# Fitting a minibinder to an S1 motif protein

The site on this target, an S1 motif domain-containing protein from Nitrososphaerota, mixes nonpolar patches with charged side chains and exposed loop backbone. A binder has to cover the oily surface while leaving the polar groups either a partner or access to water.

Target sequence: MPKIDDLVIGTITSVSGNSWFADINSCYQGMLLGQDVFGRGSYPTATEMRERLDKGDIVFAKIANFDRQREPLISIADKNLGRIDSGELVRISPTRIPRLIGKRGSMIQMIEASTNATLTVGQNGLVVVSCEETNGLLKALAAIRMVDEQAHLVDLTDRVKKMLENDGV

Starting minibinder, 78 residues: MSEEEEAYSLLIAISFALWPRPPSKASELAKKILEIFSSEQMEEVERIWDEADEFTEELRNKLISFLKSAVRERRRRQ

The two are predicted to dock like this:
């Protein structure tokens, strides 16, 4: 269920009129208004809309409004929101997100430092892993999988650390 | 939304608020969390959060148990 101010990852599913629609891993689609991207009073062409965001593009957004009567509005206006230009999209259980982040970011920062990847985490359980090196990408994906599947283990942090130090991912 | 689902949603928000890197905007998220909880409830969350060095399953379970209790209390007041 979308909540106002949630940071979510979505995939653009369509461009219709003055809006984009996004799959935000919910029974509701997210709607991003063209006027919130191009400015009030703007009349972007269909081409201008698709050049900014097109079907299949991944976005990092905030839930701006939701009253359960209409599609939730999403926003990319805040700093560091918007299109994610590259990376592998992964889904995890939303209940595993606190473990993936760790206390004050301890787990996610360890993964990023060891792999040189950047992890963008949505509160909706979607994660984008961006890494220039294929080996780093594969290790980051493996670490995320371990967190999602093995969070019940008391030594999970040590297991992830050992896997990240190992060449045989 | 069940009490458990809302408690997990709150725990996720707290994890983002305590993560000191953009895009979380920890200050903004912390303000939203404080609007939901009394100062006494927030003190208890922080106390539980600091009981362990790592975010273990035991710590998560304690946090979820407390958050479910807090959600239940809020719903009774409505």
């Amino acid at each position: 269920m979308p909540k106002i101010d949630d940071l979510v990852i979505g995939t653009i599913t369509s461009v219709s009129g003055n809006s984009w629609f996004a799959d935000i891993n919910s029974c509701y689609q997210g709607m991003l208004l063209g006027q919130d991207v191009f400015g009030r009073g703007s009349y972007p062409t269909a081409t201008e809309m698709r050049e900014r965001l097109d079907k299949g593009d991944i976005v990092f957004a905030k839930i701006a409004n939701f009253d359960r009567q209409r599609e939730p509005l999403i926003s990319i206006a805040d700093k560091n929101l918007g299109r994610i230009d590259s990376g592998e999209l992964v889904r995890i259980s939303p209940t595993r997100i606190p473990r993936l982040i760790g206390k004050r970011g301890s787990m996610i920062q360890m993964i990023e430092a060891s792999t040189n990847a950047t992890l963008t985490v949505g509160q909706n359980g979607l994660v984008v892993v961006s890494c220039e090196e294929t080996n780093g990408l594969l290790k980051a994906l493996a670490a995320i999988r371990m967190v999602d599947e093995q969070a019940h283990l008391v030594d999970l942090t040590d297991r992830v650390k050992k896997m990240l130090e190992n060449d045989g991912v | 939304m069940s009490e458990e689902e809302e408690a997990y949603s709150l725990l996720i928000a707290i994890s983002f608020a305590l993560w000191p890197r953009p895009p979380s905007k920890a200050s903004e998220l912390a303000k939203k969390i404080l609007e939901i909880f009394s100062s006494e409830q927030m003190e208890e969350v922080e106390r539980i959060w600091d009981e362990a060095d790592e975010f273990t399953e035991e710590l998560r379970n304690k946090l979820i148990s407390f958050l479910k209790s807090a959600v239940r209390e809020r719903r009774r007041r409505q």

All structures and binding outcomes here are computed, not measured. Each trial makes one or more substitutions in the template, meaning the best binder so far, and is compared with it.

## Trial 1: L11K

The L11K variant and the template are predicted to bind about equally: true or false? False; the variant is predicted to bind far worse.

L11, in the binder's first helix, packs against target P98. With lysine there, no reliable pose emerges, so its contacts are unknown. A charge is probably a poor replacement for leucine's snug nonpolar fit against the proline ring.

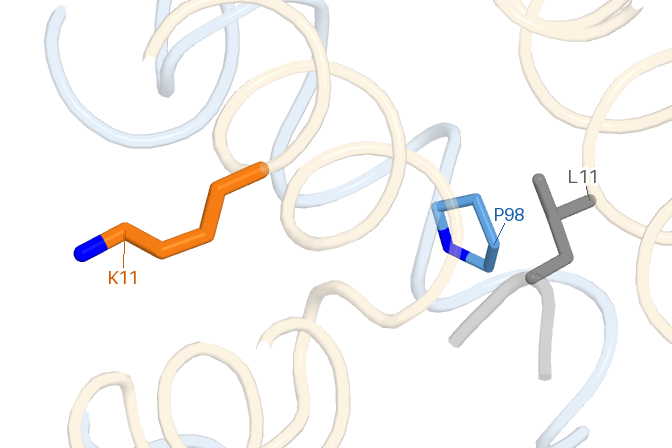
L11K overlaid on the earlier design's pose near target P98, with the old side chain gray, the new one orange and target residues blue. Each close-up shows one of several predicted models, with close polar atoms joined by dashes; only those that persist from model to model count as bonds in the text.

## Trial 2: E54D

Does E54D improve predicted binding over the template? No, it is on a par.

Binder loop residue E54 rests against target T157 and hydrogen-bonds to it. The shorter aspartate gives up the packing but keeps the bond and forms a salt bridge with target R99, apparently an even trade. The template keeps glutamate.

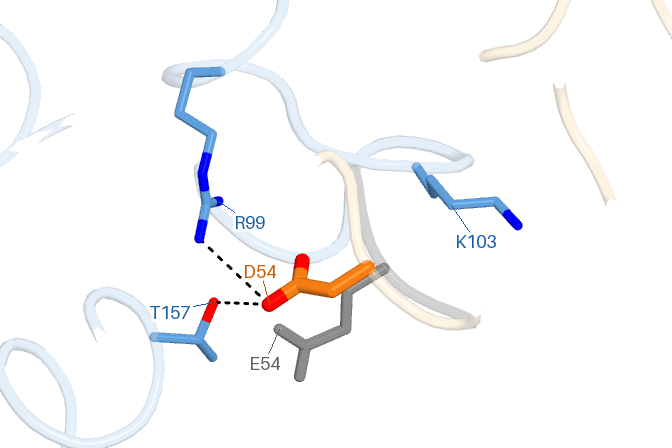
E54D with target R99, K103 and T157.

## Trial 3: E54S

Does E54S retain, exceed or fall short of the template's predicted binding? It falls far short.

Serine only grazes target K103 and T157, and the hydrogen bond is gone. Since aspartate serves as well as glutamate, this position seems to need a carboxylate that can reach T157 and complement the basic residues nearby.

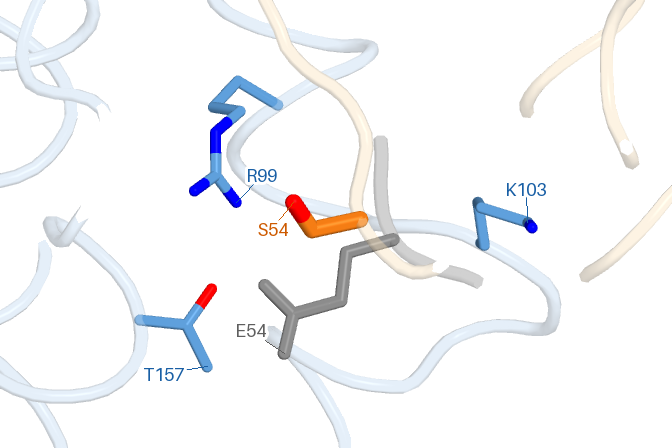
E54S with target R99, K103 and T157.

## Trial 4: I12S

If we swap in I12S, is the binder expected to hold the target any differently? Yes, it loses hold.

I12, in the binder's first helix, nestles among target P94, I97, P98 and Q123. Serine just brushes the last two, likely leaving this largely nonpolar patch underfilled.

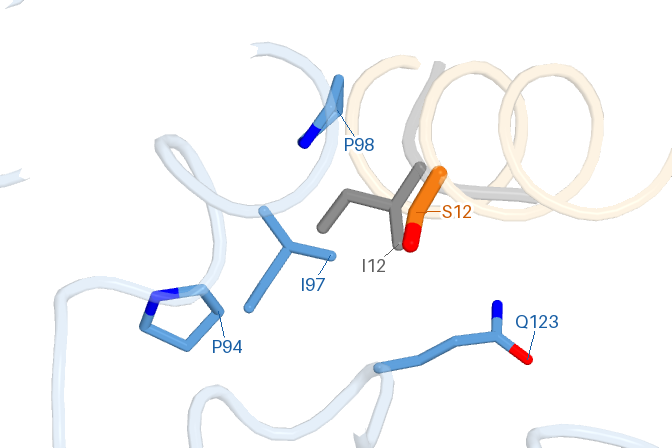
I12S with target P94, I97, P98 and Q123.

## Trial 5: L11F

L11F and the template are predicted to bind about equally: true or false? False; the variant is predicted to bind far worse.

As with lysine, the model cannot place the binder with confidence. Phenylalanine is nonpolar, so that property alone is not enough. The space beside target P98 may suit leucine's particular size and shape.

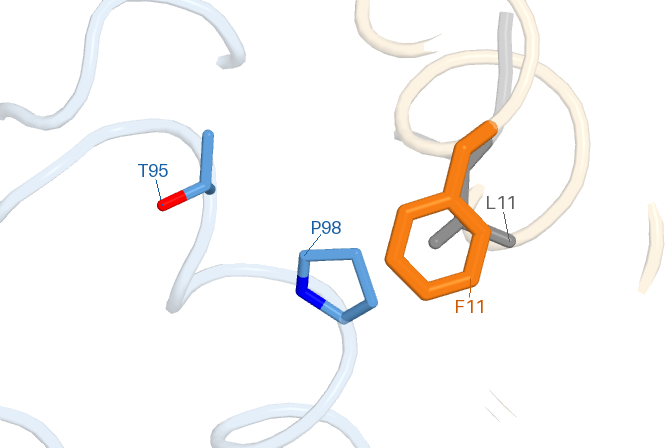
L11F with target T95 and P98.

## Trial 6: S9Y

Compared with the template, does S9Y have better predicted binding? No, the two are level.

S9, in the binder's first helix, hardly meets target K3. Tyrosine reaches farther, lying against target K3 and D6 and hydrogen-bonding to D6. These added contacts bring no clear gain, and serine stays.

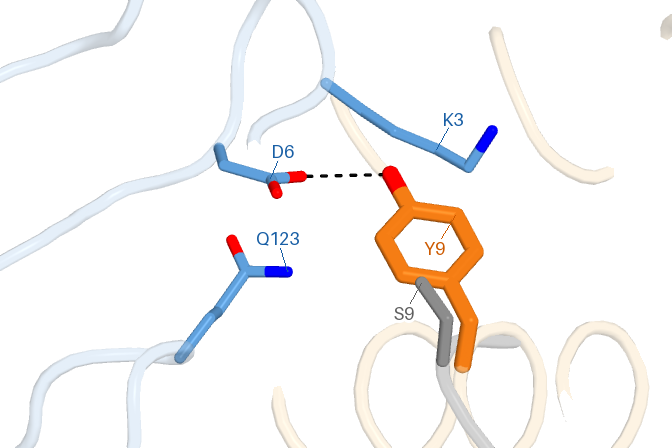
S9Y with target K3, D6 and Q123.

## Trial 7: R21D

Does R21D retain, exceed or fall short of the template's predicted binding? It retains it.

Binder loop residue R21 forms a salt bridge with target E112, whereas aspartate makes no lasting contact. The bridge seems dispensable, perhaps because water satisfies both charges about as well. The template is unchanged.

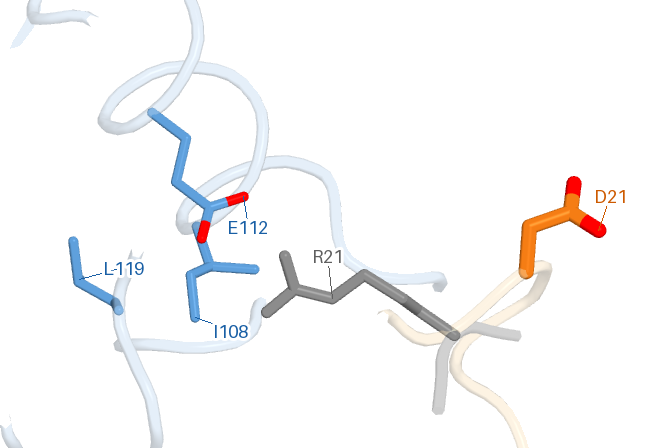
R21D with target I108, E112 and L119.

## Trial 8: I33Q

With I33Q swapped in, does the binder's predicted grip change? Yes, it holds on better.

I33, in the binder's second helix, has no stable contact with the target. Glutamine packs against target D5 and hydrogen-bonds to its backbone, as well as to target D6 and Q123. An amide can both donate and accept hydrogen bonds, which plausibly suits this polar patch.

Nearby, binder L29 now meets target L7 and K62, and binder E28 no longer sits close to the like-charged target D78. I33Q joins the template.

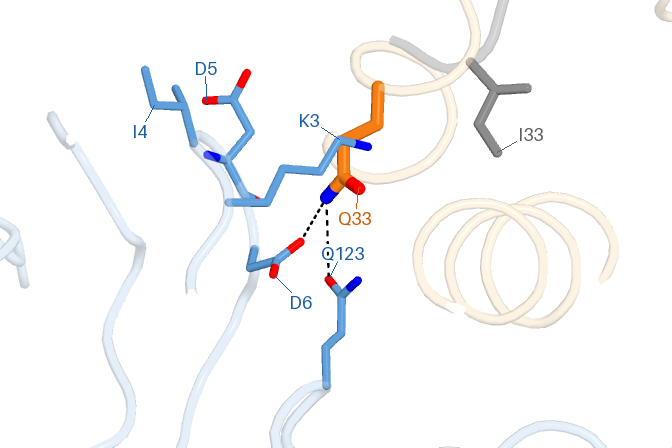
I33Q, with the old binder overlaid on the new pose, beside target K3, I4, D5, D6 and Q123.

## Trial 9: K25L

K25L and the template are predicted to bind about equally: true or false? False; the variant is predicted to bind better.

In this template K25, in the binder's second helix, only skims target L7 and K79. Leucine settles against target L7, D78 and L81, and burying nonpolar surface against the two leucines probably explains the gain. Binder Q33 also shifts its backbone hydrogen bond from target D5 to I4. K25L is carried forward.

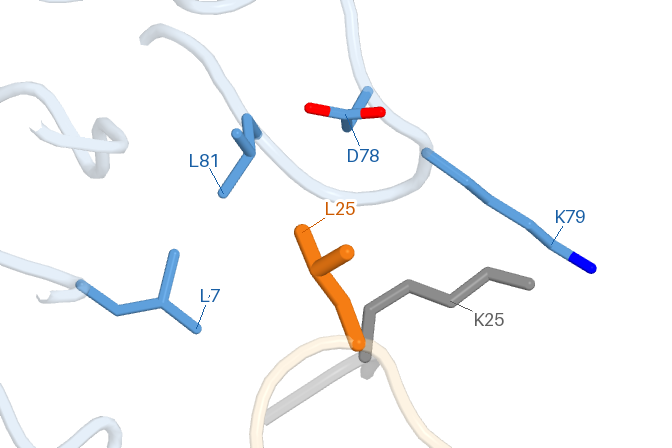
K25L with target L7, D78, K79 and L81.

## Trial 10: W19Y

Is predicted binding improved in the W19Y version? No, it declines sharply.

Binder loop residue W19 lies against target I101, R104, G105 and I108. Tyrosine keeps all of these and adds Q109, so the contacts do not explain the drop. Its smaller ring might cover the patch less well, but that is a guess.

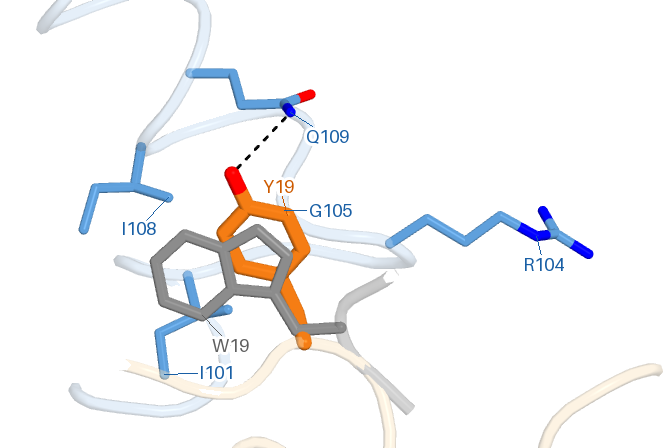
W19Y with target I101, R104, G105, I108 and Q109.

## Trial 11: K32R

Does K32R retain, exceed or fall short of the template's predicted binding? It retains it.

K32, in the binder's second helix, packs on target D5 and forms a salt bridge with it. Arginine preserves the bridge but loses the packing and approaches the positive target K62. Either basic residue seems adequate, and lysine stays.

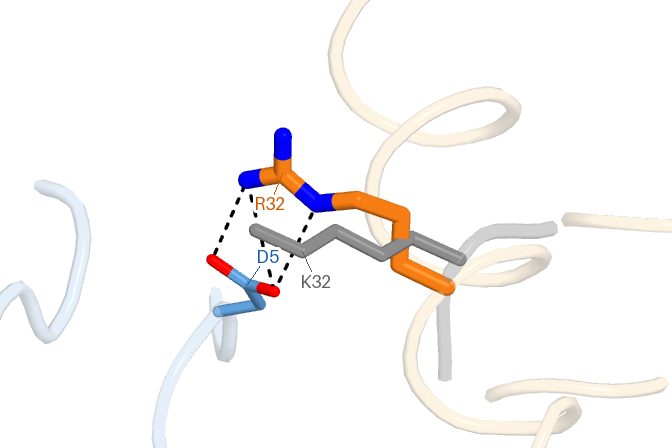
K32R with target D5.

## Trial 12: S9L

If we swap in S9L, is the hold on the target expected to change? Yes, it weakens.

Binder S9 lightly touches target K3 and D6, while leucine merely grazes target M1. Such faint contacts explain little. Serine and the tyrosine tolerated earlier both carry a hydroxyl, so these charged surroundings may favor a polar group.

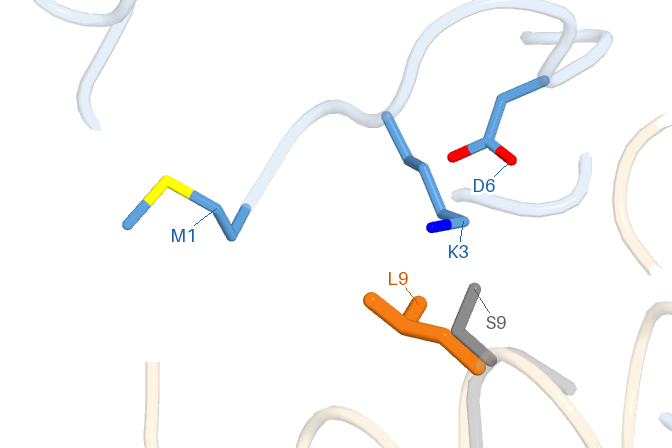
S9L with target M1, K3 and D6.

## Trial 13: E54D

E54D and the current template are predicted to bind about equally: true or false? True.

As before, aspartate in this binder loop trades packing on target T157 for a salt bridge to R99 while keeping the T157 hydrogen bond. The two acids again look interchangeable, and glutamate remains.

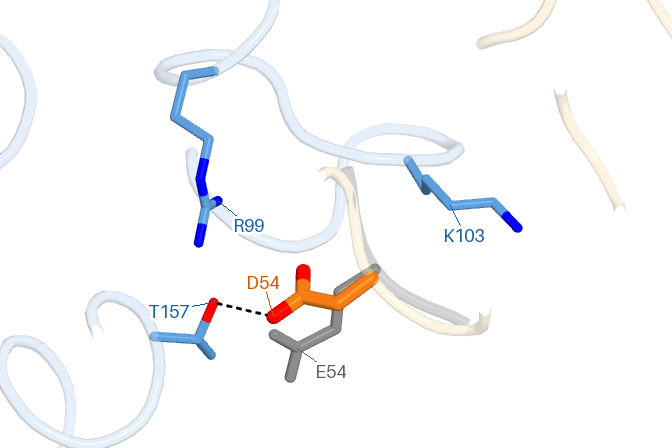
E54D with target R99, K103 and T157.

## Trial 14: Y8E+L18M+W49Y

Does Y8E+L18M+W49Y improve on the template's predicted binding? Yes, binding improves.

In the binder's first helix, E8 rests on target T95 as tyrosine did, and M18, like leucine, scarcely reaches target R104. In its third helix, Y49 keeps tryptophan's packing and backbone hydrogen bond with target K103, then adds packing on R104 and a hydrogen bond to that residue's backbone. Binder F55 also gains contact with target G102.

Position 49 shows the clearest change in contacts, but no substitution is tested alone, so none can take the credit. All three enter the template.

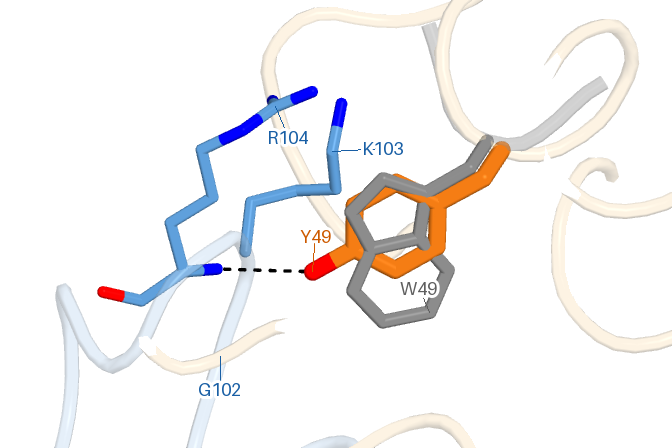
W49Y with target G102, K103 and R104.

## Trial 15: W19Y+K32R+E54D

Does W19Y+K32R+E54D retain, exceed or fall short of the template's predicted binding? It retains it.

Binder Y19 touches the same residues as W19 now does: target I101, R104, G105, I108 and Q109. R32 keeps the bridge to target D5 but nears K62, and D54 matches glutamate's current bonds to target R99 and T157. Elsewhere, binder R21 pairs with target E112, while binder P20 and L25 lose contact with target R104 and L7, respectively.

The contacts do not reveal why W19Y is costly alone yet tolerated here. Either the newer template or the accompanying substitutions could matter. The template stands.

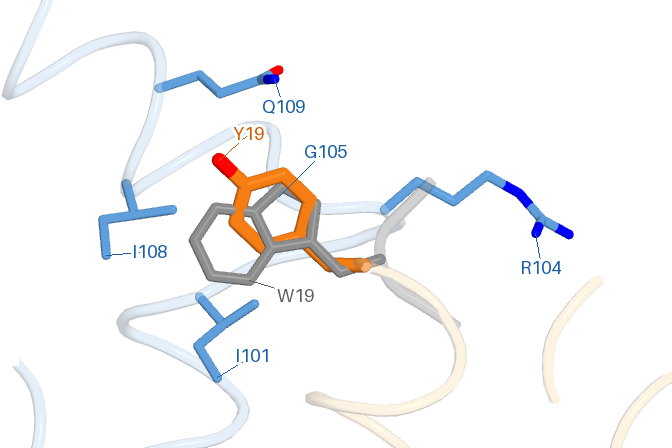
W19Y with target I101, R104, G105, I108 and Q109.

## What this target wants

The best design comes from trial 14 and carries Y8E+L18M+K25L+I33Q+W49Y. It is predicted to bind far better than the start, with a confidently modelled interface.

Final sequence: MSEEEEAESLLIAISFAMWPRPPSLASELAKKQLEIFSSEQMEEVERIYDEADEFTEELRNKLISFLKSAVRERRRRQ

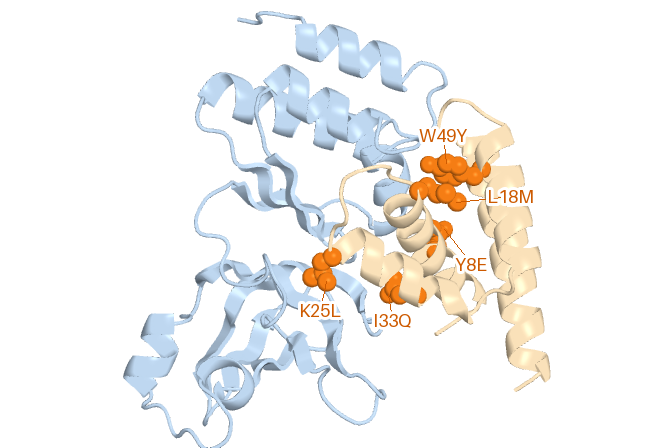
The final complex, with the target pale blue, the binder pale orange and side chains that differ from the start as orange spheres.

The predictions favor a closely fitted nonpolar center, with binder L11 and I12 against the patch around target P98. Binder F16 and F55 also pack in this region, though neither is varied. Tryptophan is the safer choice at binder position 19, over target I101 and I108.

On the second helix, they favor leucine at 25 against target L7 and L81, and glutamine at 33 to hydrogen-bond with target I4 and D6. Either lysine or arginine at 32 pairs with target D5. Binder position 54 is best served by an acid facing target R99 and T157. Y49 engages the target's K103–R104 loop, but is favored only in company with E8 and M18.

The predictions argue against lysine or phenylalanine at binder position 11, serine at 12 or 54, and leucine at 9. Contacts alone are an uncertain guide: neither adding those of binder Y9 nor removing the salt bridge of binder R21 clearly changes predicted binding.